Mutational analysis of an antibody Fv designed against an MmcQ/YjbR family protein

The target was an MmcQ/YjbR family DNA-binding protein from Streptomyces.

Target sequence: MSASGDRLQDTARRAALALPDVSHGYPFTPGLDVYKVAGKVFLIVTDDPDEQIITVKCEPEHARAHVRGYASITPGRYLDKRHWISLGPGPGITERLITDAVEDSYDLVAERLPRPAPRVRRARRRRVVPEPPADPRRLRQGQ

Starting design: VH: EVQLVESGGGLVQPGGSLRLSCAASGFTFSDYWMSWVRQAPGKGLEWVSVISLGGSAYYADSVKGRFTISRHNSKNTLYLQMNSLRAEDTAVYYCARDMFTFGVWGQGTTVTVSS VL: DIVMTQSPSFLSASVGDRVTITCRASQGIDDDFFAWYQQKPGKAPKLLIYAADKLESGVPSRFSGSGSGTEFTLTISSLQPEDFATYYCQQAYNFPSVTFGQGTKLEIK

Predicted starting complex, target first:
Amino acid sequence: MSASGDRLQDTARRAALALPDVSHGYPFTPGLDVYKVAGKVFLIVTDDPDEQIITVKCEPEHARAHVRGYASITPGRYLDKRHWISLGPGPGITERLITDAVEDSYDLVAERLPRPAPRVRRARRRRVVPEPPADPRRLRQGQ
Amino acid sequence: EVQLVESGGGLVQPGGSLRLSCAASGFTFSDYWMSWVRQAPGKGLEWVSVISLGGSAYYADSVKGRFTISRHNSKNTLYLQMNSLRAEDTAVYYCARDMFTFGVWGQGTTVTVSS
Amino acid sequence: DIVMTQSPSFLSASVGDRVTITCRASQGIDDDFFAWYQQKPGKAPKLLIYAADKLESGVPSRFSGSGSGTEFTLTISSLQPEDFATYYCQQAYNFPSVTFGQGTKLEIK
């Protein structure tokens, strides 16, 4: 229990810190490690031994699909239950799923490309071919 | 259907103690962080404290060290132990569900701290 | 702490009027952590708007929220007699620092 929860949360932290311009901390609470980009929250890591979850922003259709498809994914514990999900350790909660969830949340929150430029997406099956890397940050993701 | 009911308020002298209770029904209490919010007479709302599912507690600076929030998940009950009470603690105390956005509130219990 | 300042503190209006209440945060905050509440005398607060612009279930559609960063607005498009209340904004962006605005009391002329 605690070991699989530790692995979930460590994976989420690594995925978040590999992304550009991320900050995090516990300004007034030891219990929530809150990750932000451009002043907006995209990941909450709950540091509670009885509740080792992460919480991320998610498109409502994808949020509903995750909650239906995974026993340990629930509507967001802390925030708008339509746009946030919480992931605990459990069946199907792989490192890839955790990393994708964190990166997708970051993309929703960051809106980093100028209008009308195309965006680079991690879910490459659905979008245009990603642009070649011009930024050292992309080398850290280890695709 | 979803309901929070506070009790335990009353009149107490400065320096005294009081224990508030909040009985929850209509939802799975153990799945939620729970909060206390207070309102002094004629004043606005002030967040007081929150407790996690597993019992980790967080407090406003104005009550830290004097108030203790706790929960008993099998009894669906939230508590606030208030010690070293001061006149400025006089308020209606509300139990509220969640921690960021409070969608479910009790009707409140009144605490009066007066000589 | 993030100070939330509402404007105006008191507002008098007639049934049918469009009413606007503003809340200013002392620093920029994430909209997802901003909410509006209504409180009638002798009653608990009631959540109206969460995540700055999302209407809570059961709240009439004449209520709407907008804004981002440091300035947020609650609008009542056509005031009804039951809207006589005090309105509070709230942020939880820097948890556990949760702060409310000082309130806006809305009175019927």

All structures and binding changes were computational predictions, and none was checked by measurement.

Round 1 combined VH Y58->V/VL Y50->L (numbering is sequential within each chain, and residues without a VH or VL prefix belong to the target). VH Y58 in CDR-H2 had rested on P30 and G31, and the framework residue VL Y50 on D80. The modelled interface improved, and this design became the baseline. VL L50 still met D80, VH V58 had no stable partner, and the Fv shifted, losing the hydrogen bond from VH S52 to D48. The smaller side chains may have allowed a better overall fit, although their contributions could not be separated.

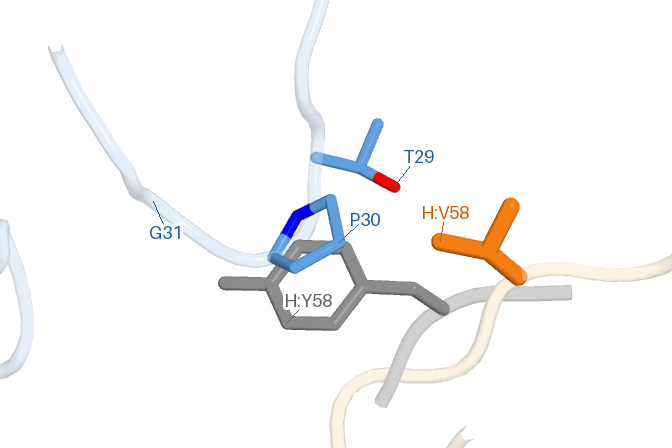
VH Y58->V near T29, P30 and G31, with the old side chain in gray, the new one in orange and target residues in blue. Throughout, dashed lines are the polar contacts of just the one model drawn; a bond that most other predictions lack is treated as absent in the text.

Round 2 introduced VH G54->S/VL F34->L. VH G54 in CDR-H2 had only grazed D48, and VL F34 in CDR-L1 had no consistent target contact. The pair was predicted to improve binding and was carried into the baseline. VH S54 hydrogen-bonded to D48 through both backbone and side chain and lay against P49 and D50, while VH S52 regained its bond to D48. VL L34 formed no lasting contact. A small hydroxyl donor plausibly suited this acidic loop, though an indirect VL contribution remained possible.

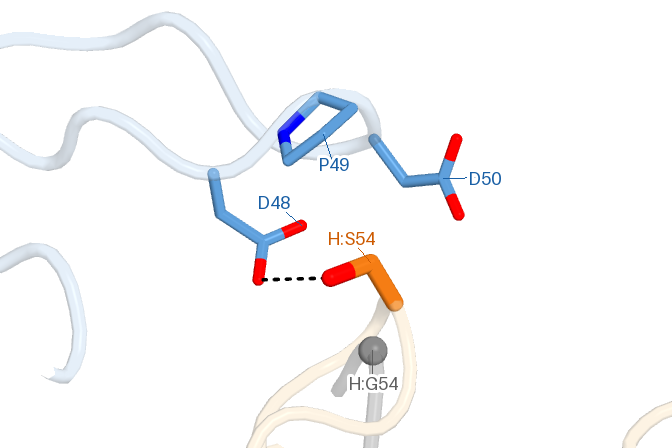
VH G54->S beside D48, P49 and D50.

Round 3 tested VH S54->F/VL Y93->K. The serine had held D48, while VL Y93 in CDR-L3 had lain against K36 and G39 and bonded to the G39 backbone. The modelled interface deteriorated sharply. In a shifted pose, VH F54 touched T46 and D48 without hydrogen bonding, VL K93 only brushed P27, F28 and K36, and the bonds from VH S52 to D48 and VH W33 to E51 disappeared. Phenylalanine probably crowded the acidic loop, and lysine may have been disfavored beside the like-charged K36.

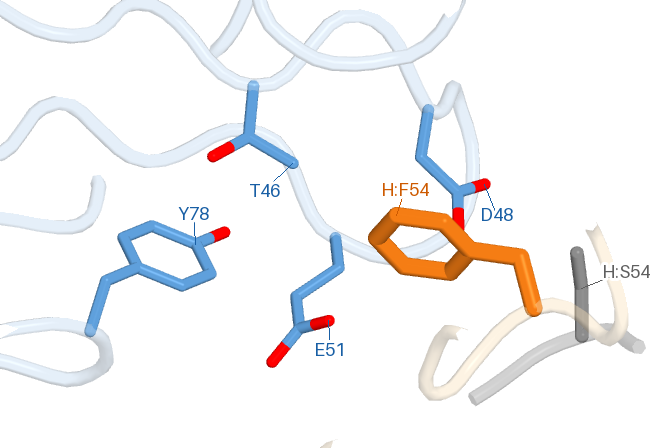
VH S54->F with T46, D48, E51 and Y78, the old binder superimposed on the new pose.

In round 4, the mutations were VH L53->V/VL N94->T. VH L53 had contacted D50 and E51, whereas VL N94 in CDR-L3 had no regular partner. The change was predicted to be harmful. VH V53 reached only E51, and VL T94 stayed unengaged, suggesting that valine was too short to span both acidic residues.

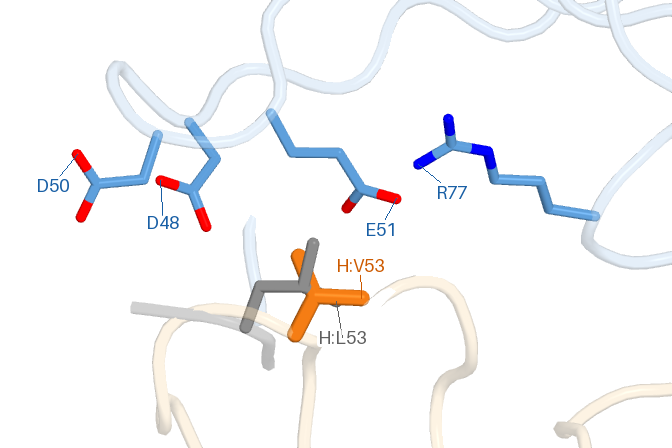
VH L53->V with D48, D50, E51 and R77.

Round 5 examined VH D31->Q/VH S52->R. VH D31 in CDR-H1 had bonded to R77 through its backbone, and VH S52 had bonded to D48. Predicted binding was impaired. VH Q31 preserved the backbone bond, but VH R52 bonded to the P30 backbone instead of D48, and neighboring CDR-H2 residues lost some packing on P49 and D50. Arginine was probably too long for the serine's place.

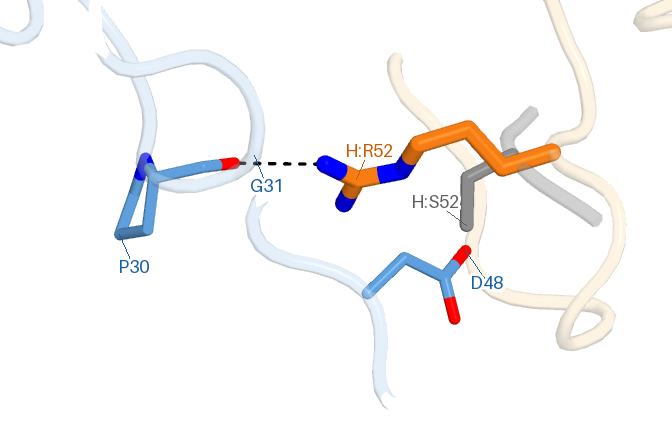
VH S52->R with P30, G31 and D48.

Round 6 paired VL D31->E/VL Y93->Q. VL D31 in CDR-L1 had formed salt bridges with K40 and R112, and VL Y93 had engaged K36 and G39. The modelled interface deteriorated relative to the baseline. VL E31 bridged only to K40, and VL Q93 kept the G39 hydrogen bond without the ring's packing. Conserving charge and hydrogen bonding was apparently insufficient when side-chain shapes changed.

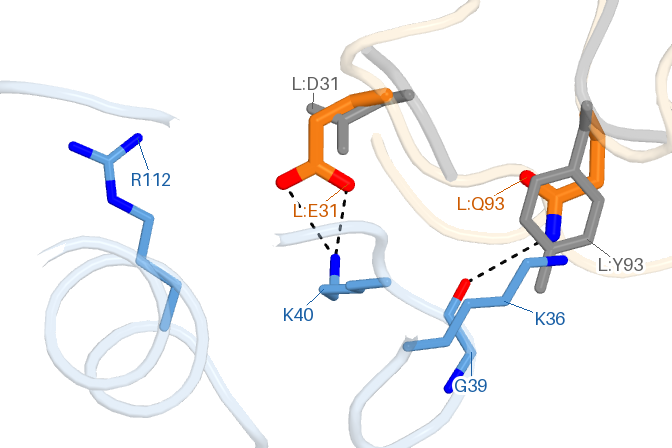
VL D31->E/VL Y93->Q with K36, G39, K40 and R112.

Round 7 applied VL D30->T/VL N94->Y. VL D30 had leaned on K40 and bonded to the V41 backbone, while VL N94 had no persistent contact. These mutations were predicted to impair binding severely. The complex could not be modelled reliably, so no contacts explained the result. Loss of negative charge near K40 and added bulk in CDR-L3 were both possible causes.

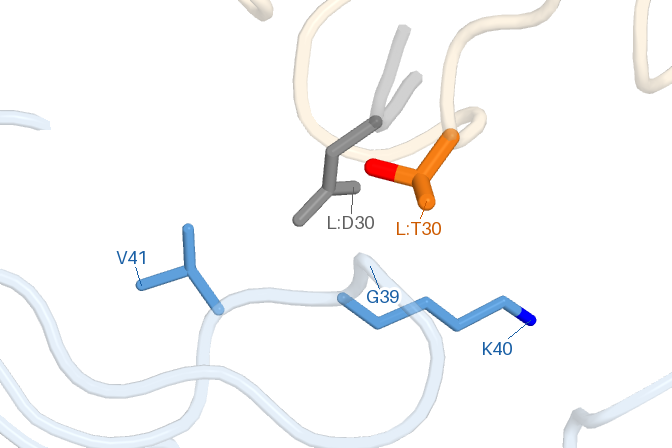
VL D30->T with G39, K40 and V41.

Round 8 introduced VH S56->I/VL F95->N. VH S56 had lain at the fringe of P30 and D48, and VL F95 had packed against L32. The pair was predicted to be harmless but offered no clear gain, so the baseline was retained. VH I56 remained peripheral, VL N95 bonded to the P27 backbone, and VH W33 and VH F100 gained packing. These contacts may have offset the loss of the aromatic ring on L32.

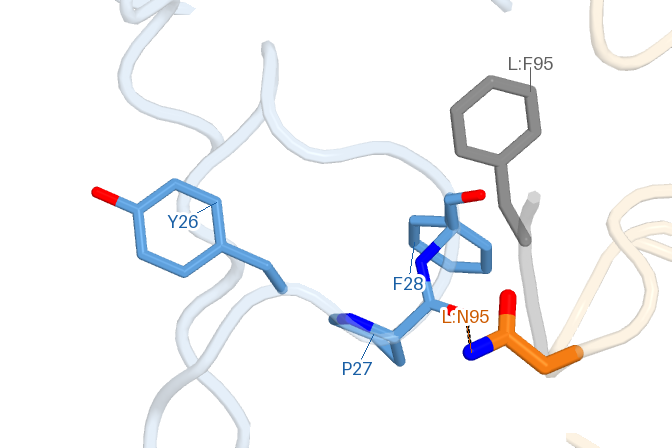
VL F95->N with Y26, P27 and F28, the old binder superimposed on the new pose.

Round 9 tested VH S54->N/VL K54->I, replacing the serine bonded to D48 and a CDR-L2 lysine that had rested on H83. The model indicated impaired binding. VH N54 touched D48 without hydrogen bonding, and VL I54 only skimmed D80, R82 and H83. Polarity alone seemed unable to replace serine's geometry, although weaker H83 packing may also have mattered.

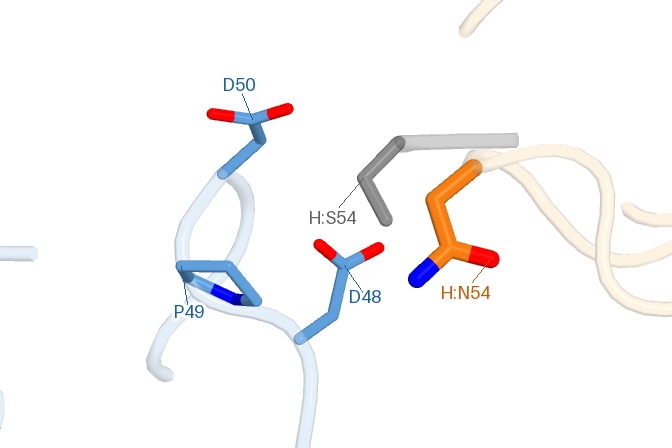
VH S54->N with D48, P49 and D50.

In round 10, VH L53->P/VL N94->D replaced the leucine lying on D50 and E51 and the unengaged CDR-L3 asparagine. The combination was predicted to be harmful. VH P53 scarcely reached E51, and VL D94 found no partner. Hydrogen bonds were lost from VH W33 to E51, and from VH S52 and the VH S54 backbone to D48. Proline's constrained backbone may have distorted CDR-H2.

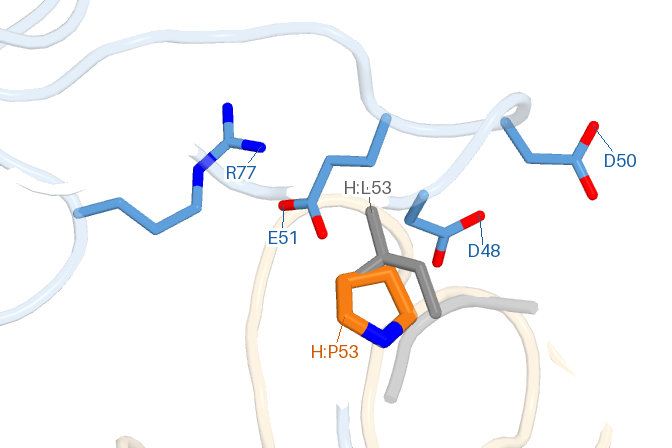
VH L53->P with D48, D50, E51 and R77.

Round 11 combined VH S54->R/VL P96->N. The serine had engaged D48, P49 and D50, while VL P96 in CDR-L3 had made no stable contact. A large deterioration of the modelled interface followed. VH R54 formed a salt bridge with D50, but the hydrogen bonds to D48 and E51 were lost, and VL N96 only grazed F28 and T29. Complementary charge apparently could not replace a close fit, and removing the proline may also have loosened CDR-L3.

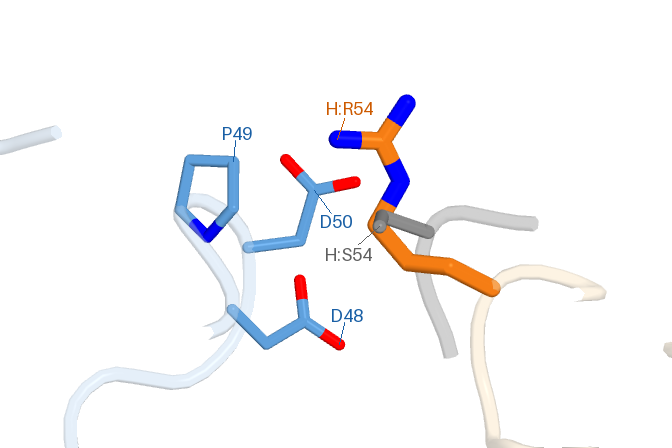
VH S54->R with D48, P49 and D50.

Round 12 examined VH S54->F/VL F33->I. The serine had bonded to D48, and VL F33 in CDR-L1 had covered V41 and L79. The pair was predicted to be very harmful. No trustworthy pose emerged from which to read contacts. Crowding at the acidic loop would be consistent with round 3, perhaps compounded by reduced hydrophobic packing from VL.

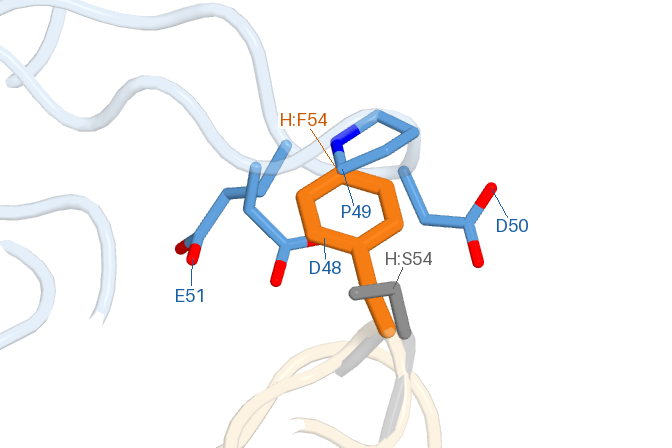
VH S54->F with D48, P49, D50 and E51, the variant superimposed on the earlier design's pose.

Round 13 applied VH S52->R/VH T101->N. VH S52 had hydrogen-bonded to D48, and VH T101 in CDR-H3 had lightly touched Y78. The mutations were predicted to impair binding. This time VH R52 formed a salt bridge with D48 and bonded to the D47 backbone, while VH N101 brushed L79. However, VH M99 lost Y78 and VH F100 lost I44. The VH M99 contact had also vanished in round 5, suggesting that accommodating arginine cost packing elsewhere.

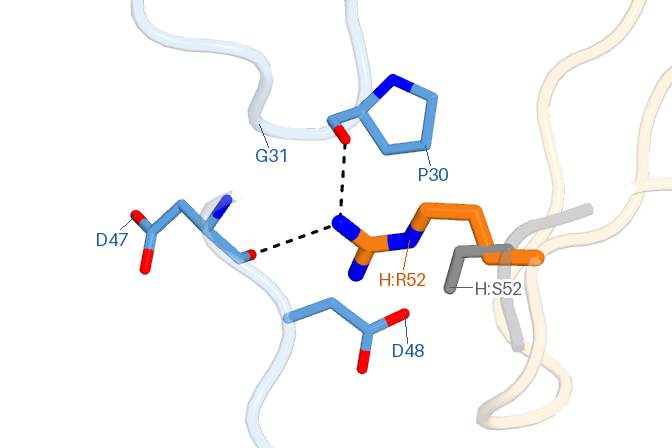
VH S52->R with P30, G31, D47 and D48.

Round 14 tested VL Y93->W/VL P96->R. The tyrosine had packed against K36 and G39 and bonded to the latter, whereas the proline had no steady partner. The modelled interface deteriorated greatly. VL W93 lay against K36, G39 and V41 but lacked the hydrogen bond, and VL R96 hardly reached P27 and F28. VH W33 and VH S52 also lost their bonds to E51 and D48, so the altered CDR-L3 may have disturbed the seating of both chains.

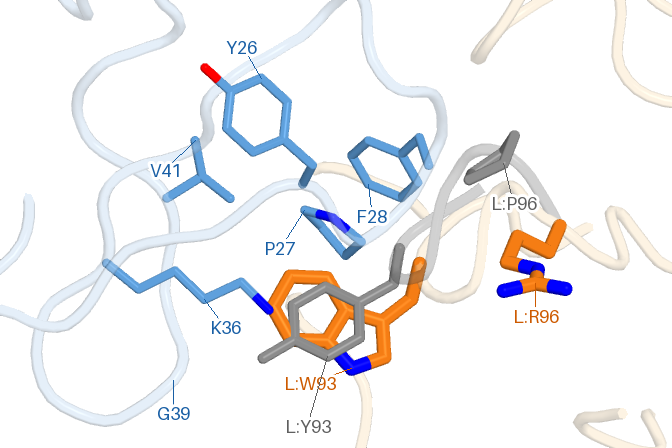
VL Y93->W/VL P96->R with Y26, P27, F28, K36, G39 and V41.

The best design was the round 2 baseline, carrying VH G54->S/VH Y58->V/VL F34->L/VL Y50->L. Its interface was modelled with confidence, and it was predicted to bind far better than the starting design.

Final design: VH: EVQLVESGGGLVQPGGSLRLSCAASGFTFSDYWMSWVRQAPGKGLEWVSVISLSGSAVYADSVKGRFTISRHNSKNTLYLQMNSLRAEDTAVYYCARDMFTFGVWGQGTTVTVSS VL: DIVMTQSPSFLSASVGDRVTITCRASQGIDDDFLAWYQQKPGKAPKLLILAADKLESGVPSRFSGSGSGTEFTLTISSLQPEDFATYYCQQAYNFPSVTFGQGTKLEIK

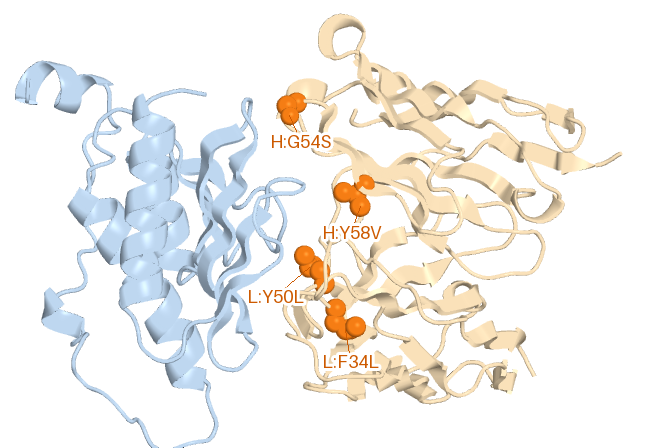
The final complex, with the target in pale blue, the binder in pale orange and side chains that differ from the start as orange spheres.

Overall, the predictions favored small hydroxyl side chains at VH 52 and VH 54 to hydrogen-bond with D48, supported by VH L53 across D50 and E51 and by VH W33 bonded to E51. On the target's basic surface, they favored aspartates at VL 30 and VL 31, near K40 and R112, and tyrosine at VL 93, the only residue tried there that combined packing with the G39 backbone bond. The modelled interface also rested on the salt bridge from VL D32 to K57 and on hydrophobic packing by VH M99, VH F100 and VL F33 over L32, V41, I44, Y78 and L79, although of these binder residues only VL F33 was varied. Smaller aliphatic residues were jointly preferred to tyrosines at VH 58 and VL 50, while VH 56 and VL 95 tolerated a joint change.

The predictions disfavored larger residues at VH 52 or VH 54, even when they added a salt bridge, as well as valine or proline at VH 53. Designs replacing VL N94 or VL P96 also fared worse, but each altered a contacting residue too. Because all mutations came in pairs, every preference at a single position remained an inference.